Mutations in a minibinder against an archaeal nucleotidyl transferase domain protein

The starting design was a helical minibinder of 64 residues that could not be placed on its target with confidence. That target was a polymerase nucleotidyl transferase domain-containing protein from Archaea. All structures and changes in binding were computed, and none was measured at the bench.

Target sequence: MLQESTIIEVAKVFFKEPTQEHYLKEISKKADVAHTSVKKHLEKLTNEGIIKETIQKKGSRNFPVYTANVDGGAYKRMKRGYNRDNLSLYGLLNFLSIKLMPRTLVLFGSYARGEDTEDSDIDIFVEAKKKDMDLSSYEKYSEFNRKIQIHFSEKFKELPKELKNNIVNGVVLKGYLEAY

Starting binder sequence: MTEEQKQAILKRFDELADEQYRALRAQHDADGGASGLSALEVKFIHHFQSMASKAPLKRILAKL

Structure prediction before any mutation:
Amino acid sequence: MLQESTIIEVAKVFFKEPTQEHYLKEISKKADVAHTSVKKHLEKLTNEGIIKETIQKKGSRNFPVYTANVDGGAYKRMKRGYNRDNLSLYGLLNFLSIKLMPRTLVLFGSYARGEDTEDSDIDIFVEAKKKDMDLSSYEKYSEFNRKIQIHFSEKFKELPKELKNNIVNGVVLKGYLEAY
Amino acid sequence: MTEEQKQAILKRFDELADEQYRALRAQHDADGGASGLSALEVKFIHHFQSMASKAPLKRILAKL
Repeated sequence: MLQESTIIEVAKVFFKEPTQEHYLKEISKKADVAHTSVKKHLEKLTNEGIIKETIQKKGSRNFPVYTANVDGGAYKRMKRGYNRDNLSLYGLLNFLSIKLMPRTLVLFGSYARGEDTEDSDIDIFVEAKKKDMDLSSYEKYSEFNRKIQIHFSEKFKELPKELKNNIVNGVVLKGYLEAY
Repeated sequence: MTEEQKQAILKRFDELADEQYRALRAQHDADGGASGLSALEVKFIHHFQSMASKAPLKRILAKL
């Protein structure tokens, strides 16, 4: 049904701005969804633990304020899916695959875990020879809106231990990671 | 290729994606929550996967 598909558009407002306070009218405008539908969706997202509602008092009136439940399991699971699928949807994964011909691509860091904020980089490990690239067109998509940081190595095993630990706990986007 | 033909292909993709969702949802409901996912989470996962699968198709059609 049309209403059920629009709950995803409401959730995206929180995925794009996870540290911000959101309000009904603002969410309705950003998601392009009618106020009555947004209100129902916010109740469902709150009940599922994806977002939080708090009441702010301004003068004699109370206003609900909505924030992403960034520490919640349901939020993180959905944010991880959103983050990963955007890499394919906007063509970044395909571009890196063709341009770099990598043995392995791994998404890692807070973006891979669904723990990213608006200021978090997108961290991608590429097992290939380093090549210069301009990623600015990808970084400008509203669905990314952040720096994409590529970490090159021709041999994963030769990386510093701390970086290897982060990468092995990431998500393999292409190929496979031979850690040992 | 005409725009009408391109839109018919995309419509058929959406129909198949809806059929897949209904099957996944039926399995989820019969499974009694064994996956630990809510029905909303199943909907989100399928939606994002469908969009990611549709994107390469759209890029191919844009060249035709």

1. The first round changed L to F at position 40 and F to W at position 44, both in the binder's second helix. Compared with the starting design, the pair produced looser predicted binding. Both mutations enlarged hydrophobic side chains, but neither design had a reliable placement, so contacts could not explain the result.

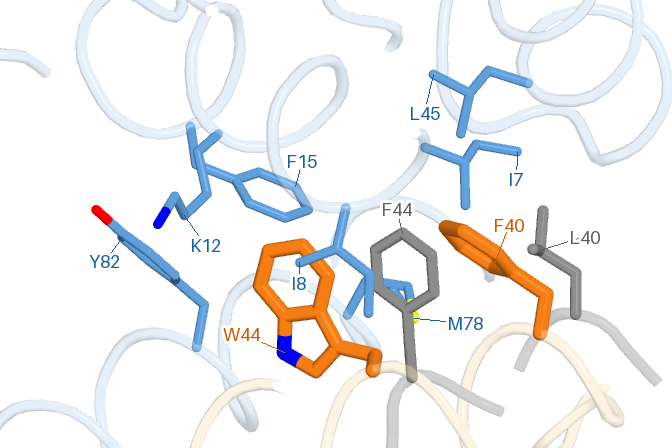
L to F at position 40 and F to W at position 44 near target I7, I8, F15 and M78, with old side chains gray, new ones orange and target residues blue. These views use one predicted model apiece and draw its polar contacts as dashes; some don't hold up in repeat predictions, and the text doesn't count them.

2. Changing I to Q at position 45, in the second helix, was expected to improve binding, and this variant became the current lead. The binder now took up a defined position, although its Q45 made no consistent contact with the target. A polar amide may have suited a partly exposed site better than isoleucine did.

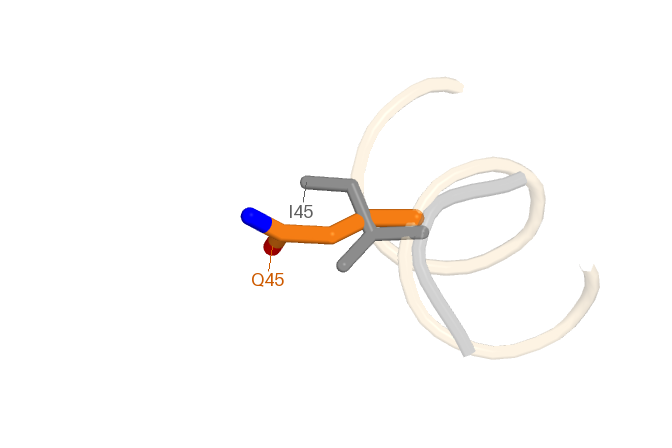
I to Q at position 45, with no target residue near enough to be drawn.

3. The binder with A to K at position 52 was a weaker predicted hit than the current lead. In the second helix, A52 had rested against target D85. The lysine formed a salt bridge with D85 and reached target L89, but contacts with target K44, E48 and A74 disappeared elsewhere. Fitting in the longer side chain may have shifted the helix, costing more than the charge pair returned.

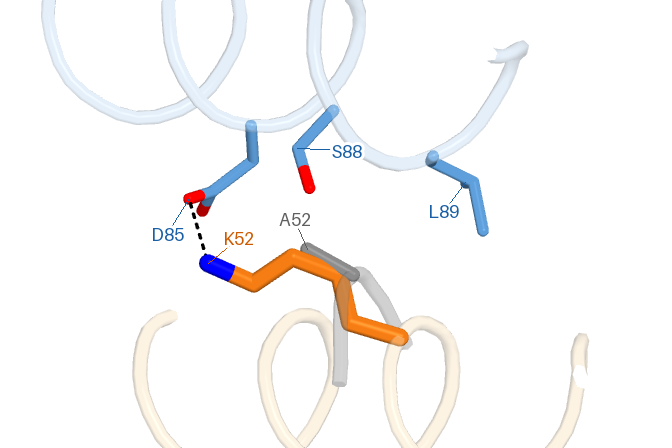
A to K at position 52 beside target D85, S88 and L89.

4. With E to D at position 41 and R to K at position 59, the binder's modelled hold on the target loosened. Binder E41 had lain against target A74 and M78 and formed a salt bridge with R77, while binder R59, far along the same helix, had grazed target S88, L89 and G91. The variant had no dependable placement. Both mutations kept the charge but shortened the reach, which may have mattered at either site.

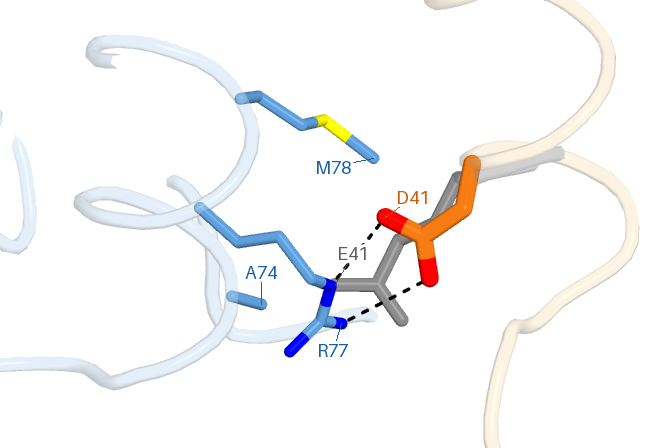
E to D at position 41 beside target A74, R77 and M78.

5. Changing S to Q at position 38, in a binder loop, produced looser predicted binding than the current lead. Serine had donated a hydrogen bond to target E48, whereas glutamine found no lasting partner. The backbone of binder L37 bonded to E48 instead, and L37 also met target A74 and M78, but binder E41, F44 and F48 each lost some packing. The short serine probably helped keep loop and helix seated together.

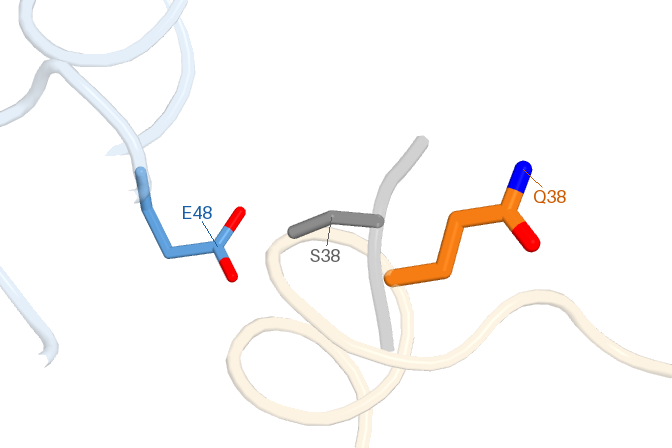
S to Q at position 38 beside target E48.

6. Changing L to P at position 40 was expected to weaken binding greatly. The leucine had nestled among target I7, K44, E48 and M78, and the proline variant could not be placed reliably. Proline offers less hydrophobic reach and lacks a backbone amide hydrogen, so it may have both removed packing and disturbed the start of the second helix.

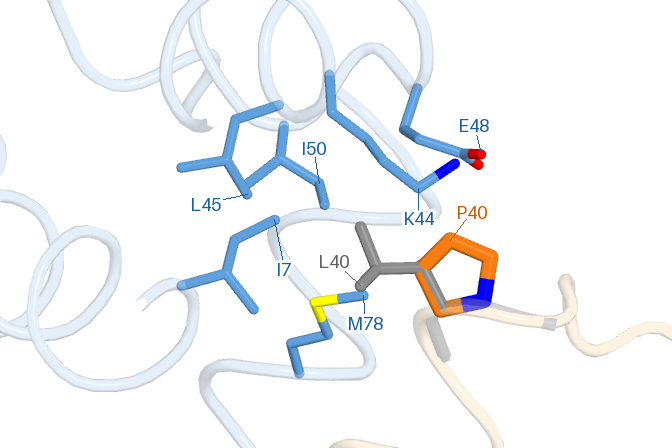
L to P at position 40, laid onto the earlier design's pose, near target I7, K44, E48 and M78.

7. The binder with F to G at position 44 and H to Y at position 47 was a stronger predicted hit and became the current lead, retaining Q45. In the second helix, F44 had covered target I7, I8, A11, F15 and M78, whereas glycine only brushed I8. Binder H47 had touched target L2 and I8; tyrosine kept I8 and added a hydrogen bond to target E9. Meanwhile binder F48 gained target K12 and M78, and binder L40 exchanged target K44 for I50. Removing one ring may have let its neighbours settle closer, but the two mutations were not tested separately.

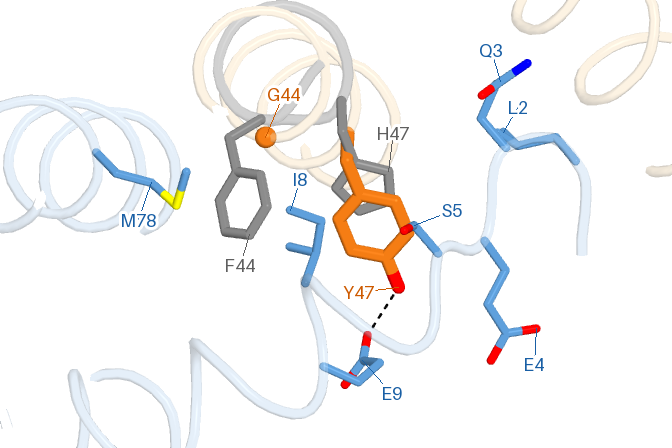
F to G at position 44 and H to Y at position 47 near target L2, I8, E9 and M78.

8. With Y to Q at position 21, in the first helix, the binder's predicted hold loosened. Tyrosine had made no regular contact, while glutamine lay against target E4 and hydrogen-bonded to S5. Binder D18 and R22 also engaged E4, but the second helix lost contacts with target A74, M78 and D85. The binder seemed to have rolled toward its first helix at the expense of more valuable packing.

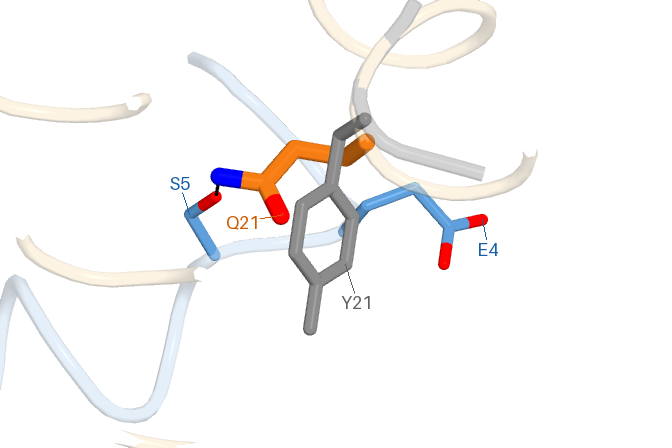
Y to Q at position 21, with the old binder laid onto the new pose, beside target E4 and S5.

9. Changing Y to I at position 47 produced computed binding roughly equivalent to that of the current lead, which kept its tyrosine. Isoleucine preserved the contact with target I8 and added M1, but could not hydrogen-bond to E9. Binder D14 gained a hydrogen bond to target Q3, while binder L40 and F48 lost some packing. The gains and losses apparently balanced, suggesting that the E9 bond was dispensable.

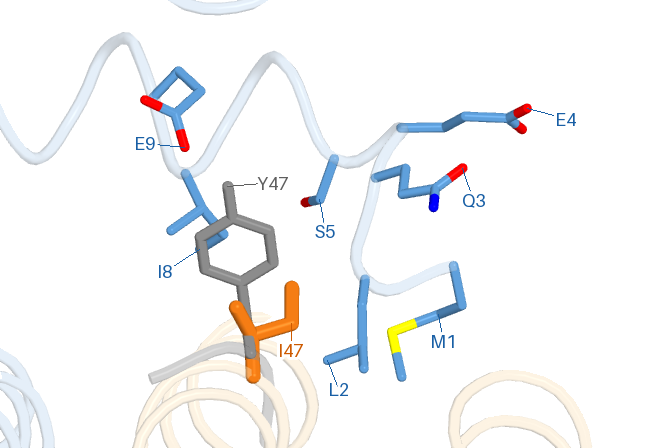
Y to I at position 47 near target M1, I8 and E9.

10. Changing K to R at position 43, in the second helix, was expected to leave binding about as it was, and the mutation was not kept. Lysine had only skimmed target S5. Arginine hydrogen-bonded to the backbone of target E4 and leaned on I8, but these added contacts brought no clear benefit, perhaps because ordering a long, solvated side chain has its own cost.

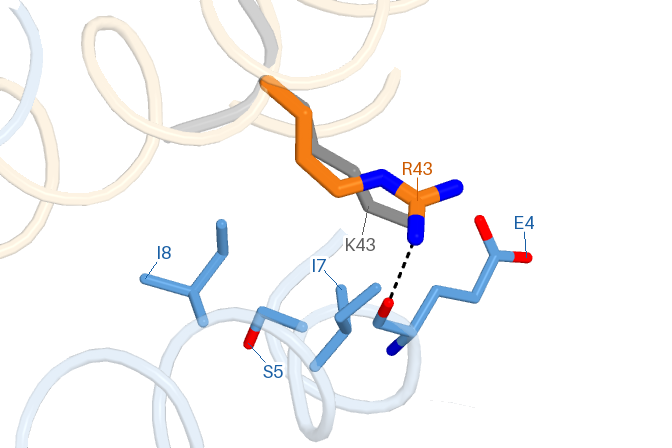
K to R at position 43 near target E4, S5 and I8.

11. The binder with H to L at position 46 and M to V at position 51 was a far weaker predicted hit than the current lead, and its placement became uncertain. Binder H46 had had no stable target partner, and M51 had only lightly met target M1 and L89, so contacts explained little. The branched valine may have destabilized the second helix, though either mutation could have been responsible.

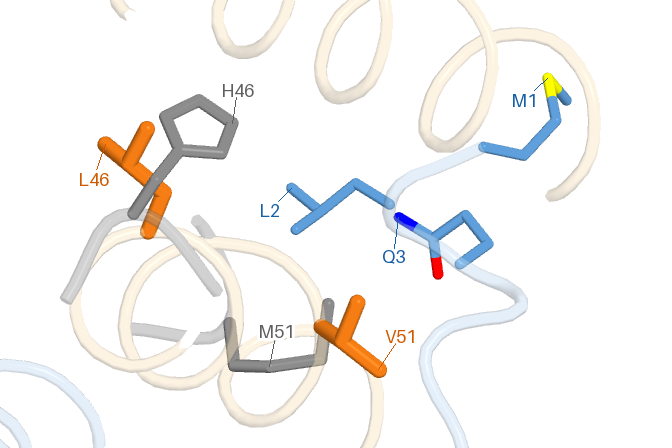
H to L at position 46 and M to V at position 51 near target M1, L2 and Q3.

12. With F to W at position 48, the binder's modelled hold loosened sharply. From the second helix, phenylalanine had occupied a pocket lined by target I8, K12, F15, M78, G81, Y82 and D85. Tryptophan no longer reached F15, M78 or G81, and binder R59 lost its hydrogen bond to the backbone of target L89. The larger ring probably could not enter as deeply.

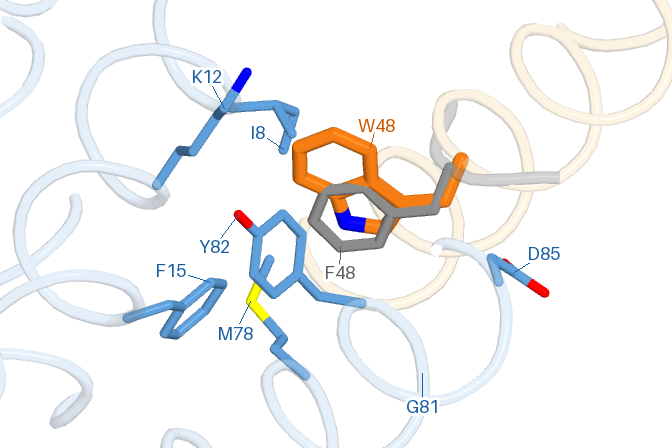
F to W at position 48 among target I8, K12, F15, M78, G81, Y82 and D85.

13. Changing F to K at position 48 produced far looser predicted binding than the current lead. Without the phenyl ring in that pocket, the binder had no trustworthy position. A flexible, charged lysine was presumably a poor match for the nonpolar surfaces of target I8, F15 and M78.

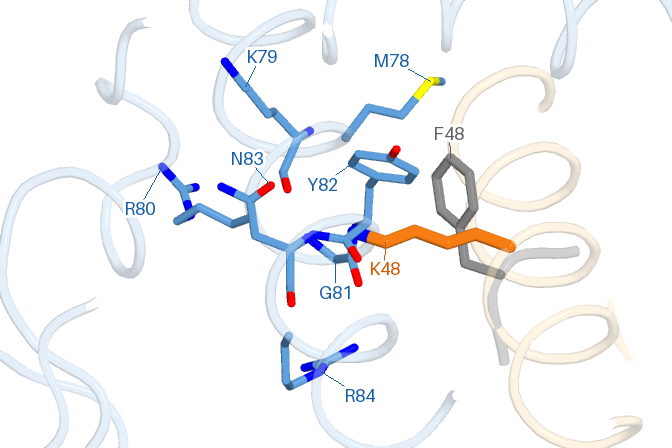
F to K at position 48, laid onto the earlier design's pose, near target M78, G81 and Y82.

14. Changing K to H at position 54, in the second helix, was expected to weaken binding severely. Lysine had made only glancing contact with target M1, yet the histidine variant could not be positioned with confidence. So small a contact did not account for so large a loss.

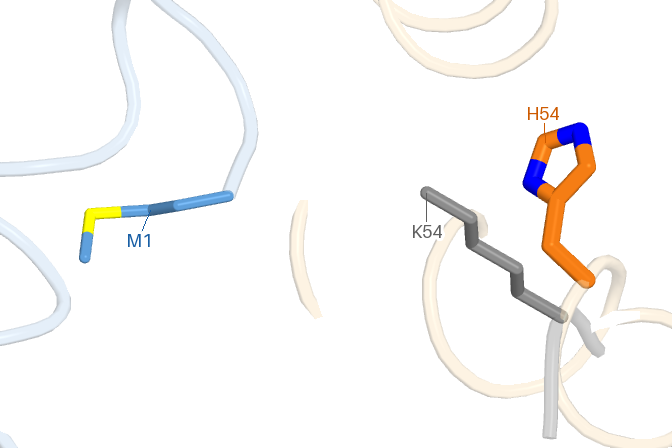
K to H at position 54 beside target M1.

15. The binder with P to E at position 56 was a stronger predicted hit and became the current lead. Neither residue touched the target consistently, but binder A52 now met target S88, and binder R59 gained a hydrogen bond to the S88 backbone. Replacing a proline within the second helix probably made that stretch more regular and brought its neighbours into contact.

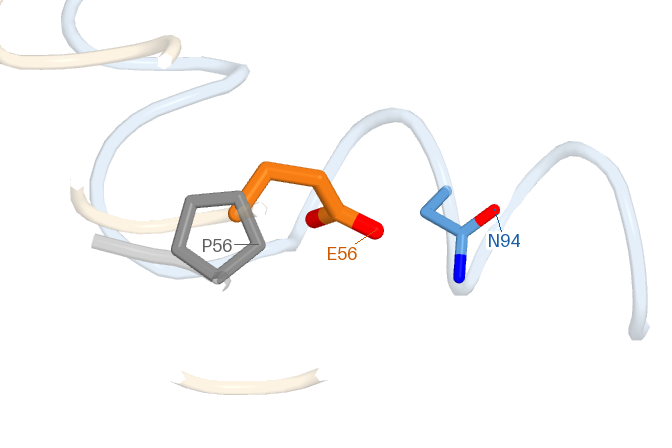
P to E at position 56 near target N94.

The best design overall carried I to Q at position 45, F to G at position 44, H to Y at position 47 and P to E at position 56. It had a confidently modelled interface and was predicted to bind far better than the starting design.

Final binder sequence: MTEEQKQAILKRFDELADEQYRALRAQHDADGGASGLSALEVKGQHYFQSMASKAELKRILAKL

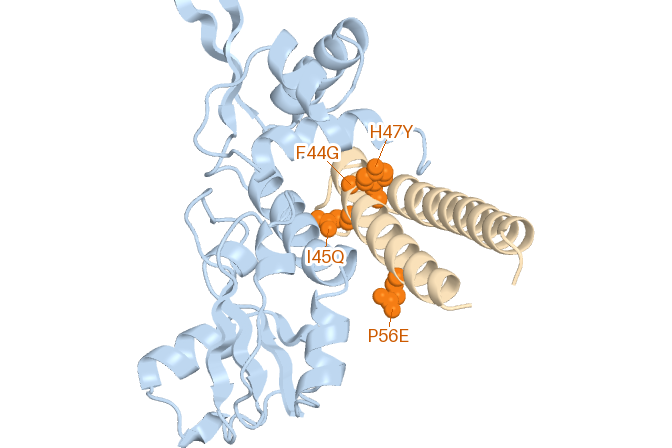
The whole final complex, with the target pale blue, the binder pale orange and side chains that differ from the start as orange spheres.

Against this target, the predictions favored an interface carried by the binder's second helix and centred on phenylalanine at position 48, in the pocket around target I8, F15, M78 and Y82. Toward one end, they favored serine at 38 to hydrogen-bond with target E48, leucine at 40 against target I7 and I50, and glutamate at 41 paired with target R77. Toward the other, they favored a small alanine at 52 against target D85 and S88, and arginine at 59 reaching the backbone of target S88 and L89, although positions 41 and 59 were only tested together.

Position 47 accepted tyrosine or isoleucine against target I8, with glycine at 44. Glutamine was preferred at 45, where it ultimately hydrogen-bonded to the backbone of target R77. The predictions disfavored proline at 40 or 56, a larger ring or a positive charge at 48, lysine at 52, histidine at 54, the pairing of leucine at 46 with valine at 51, and new peripheral contacts that came at the expense of the second helix's packing.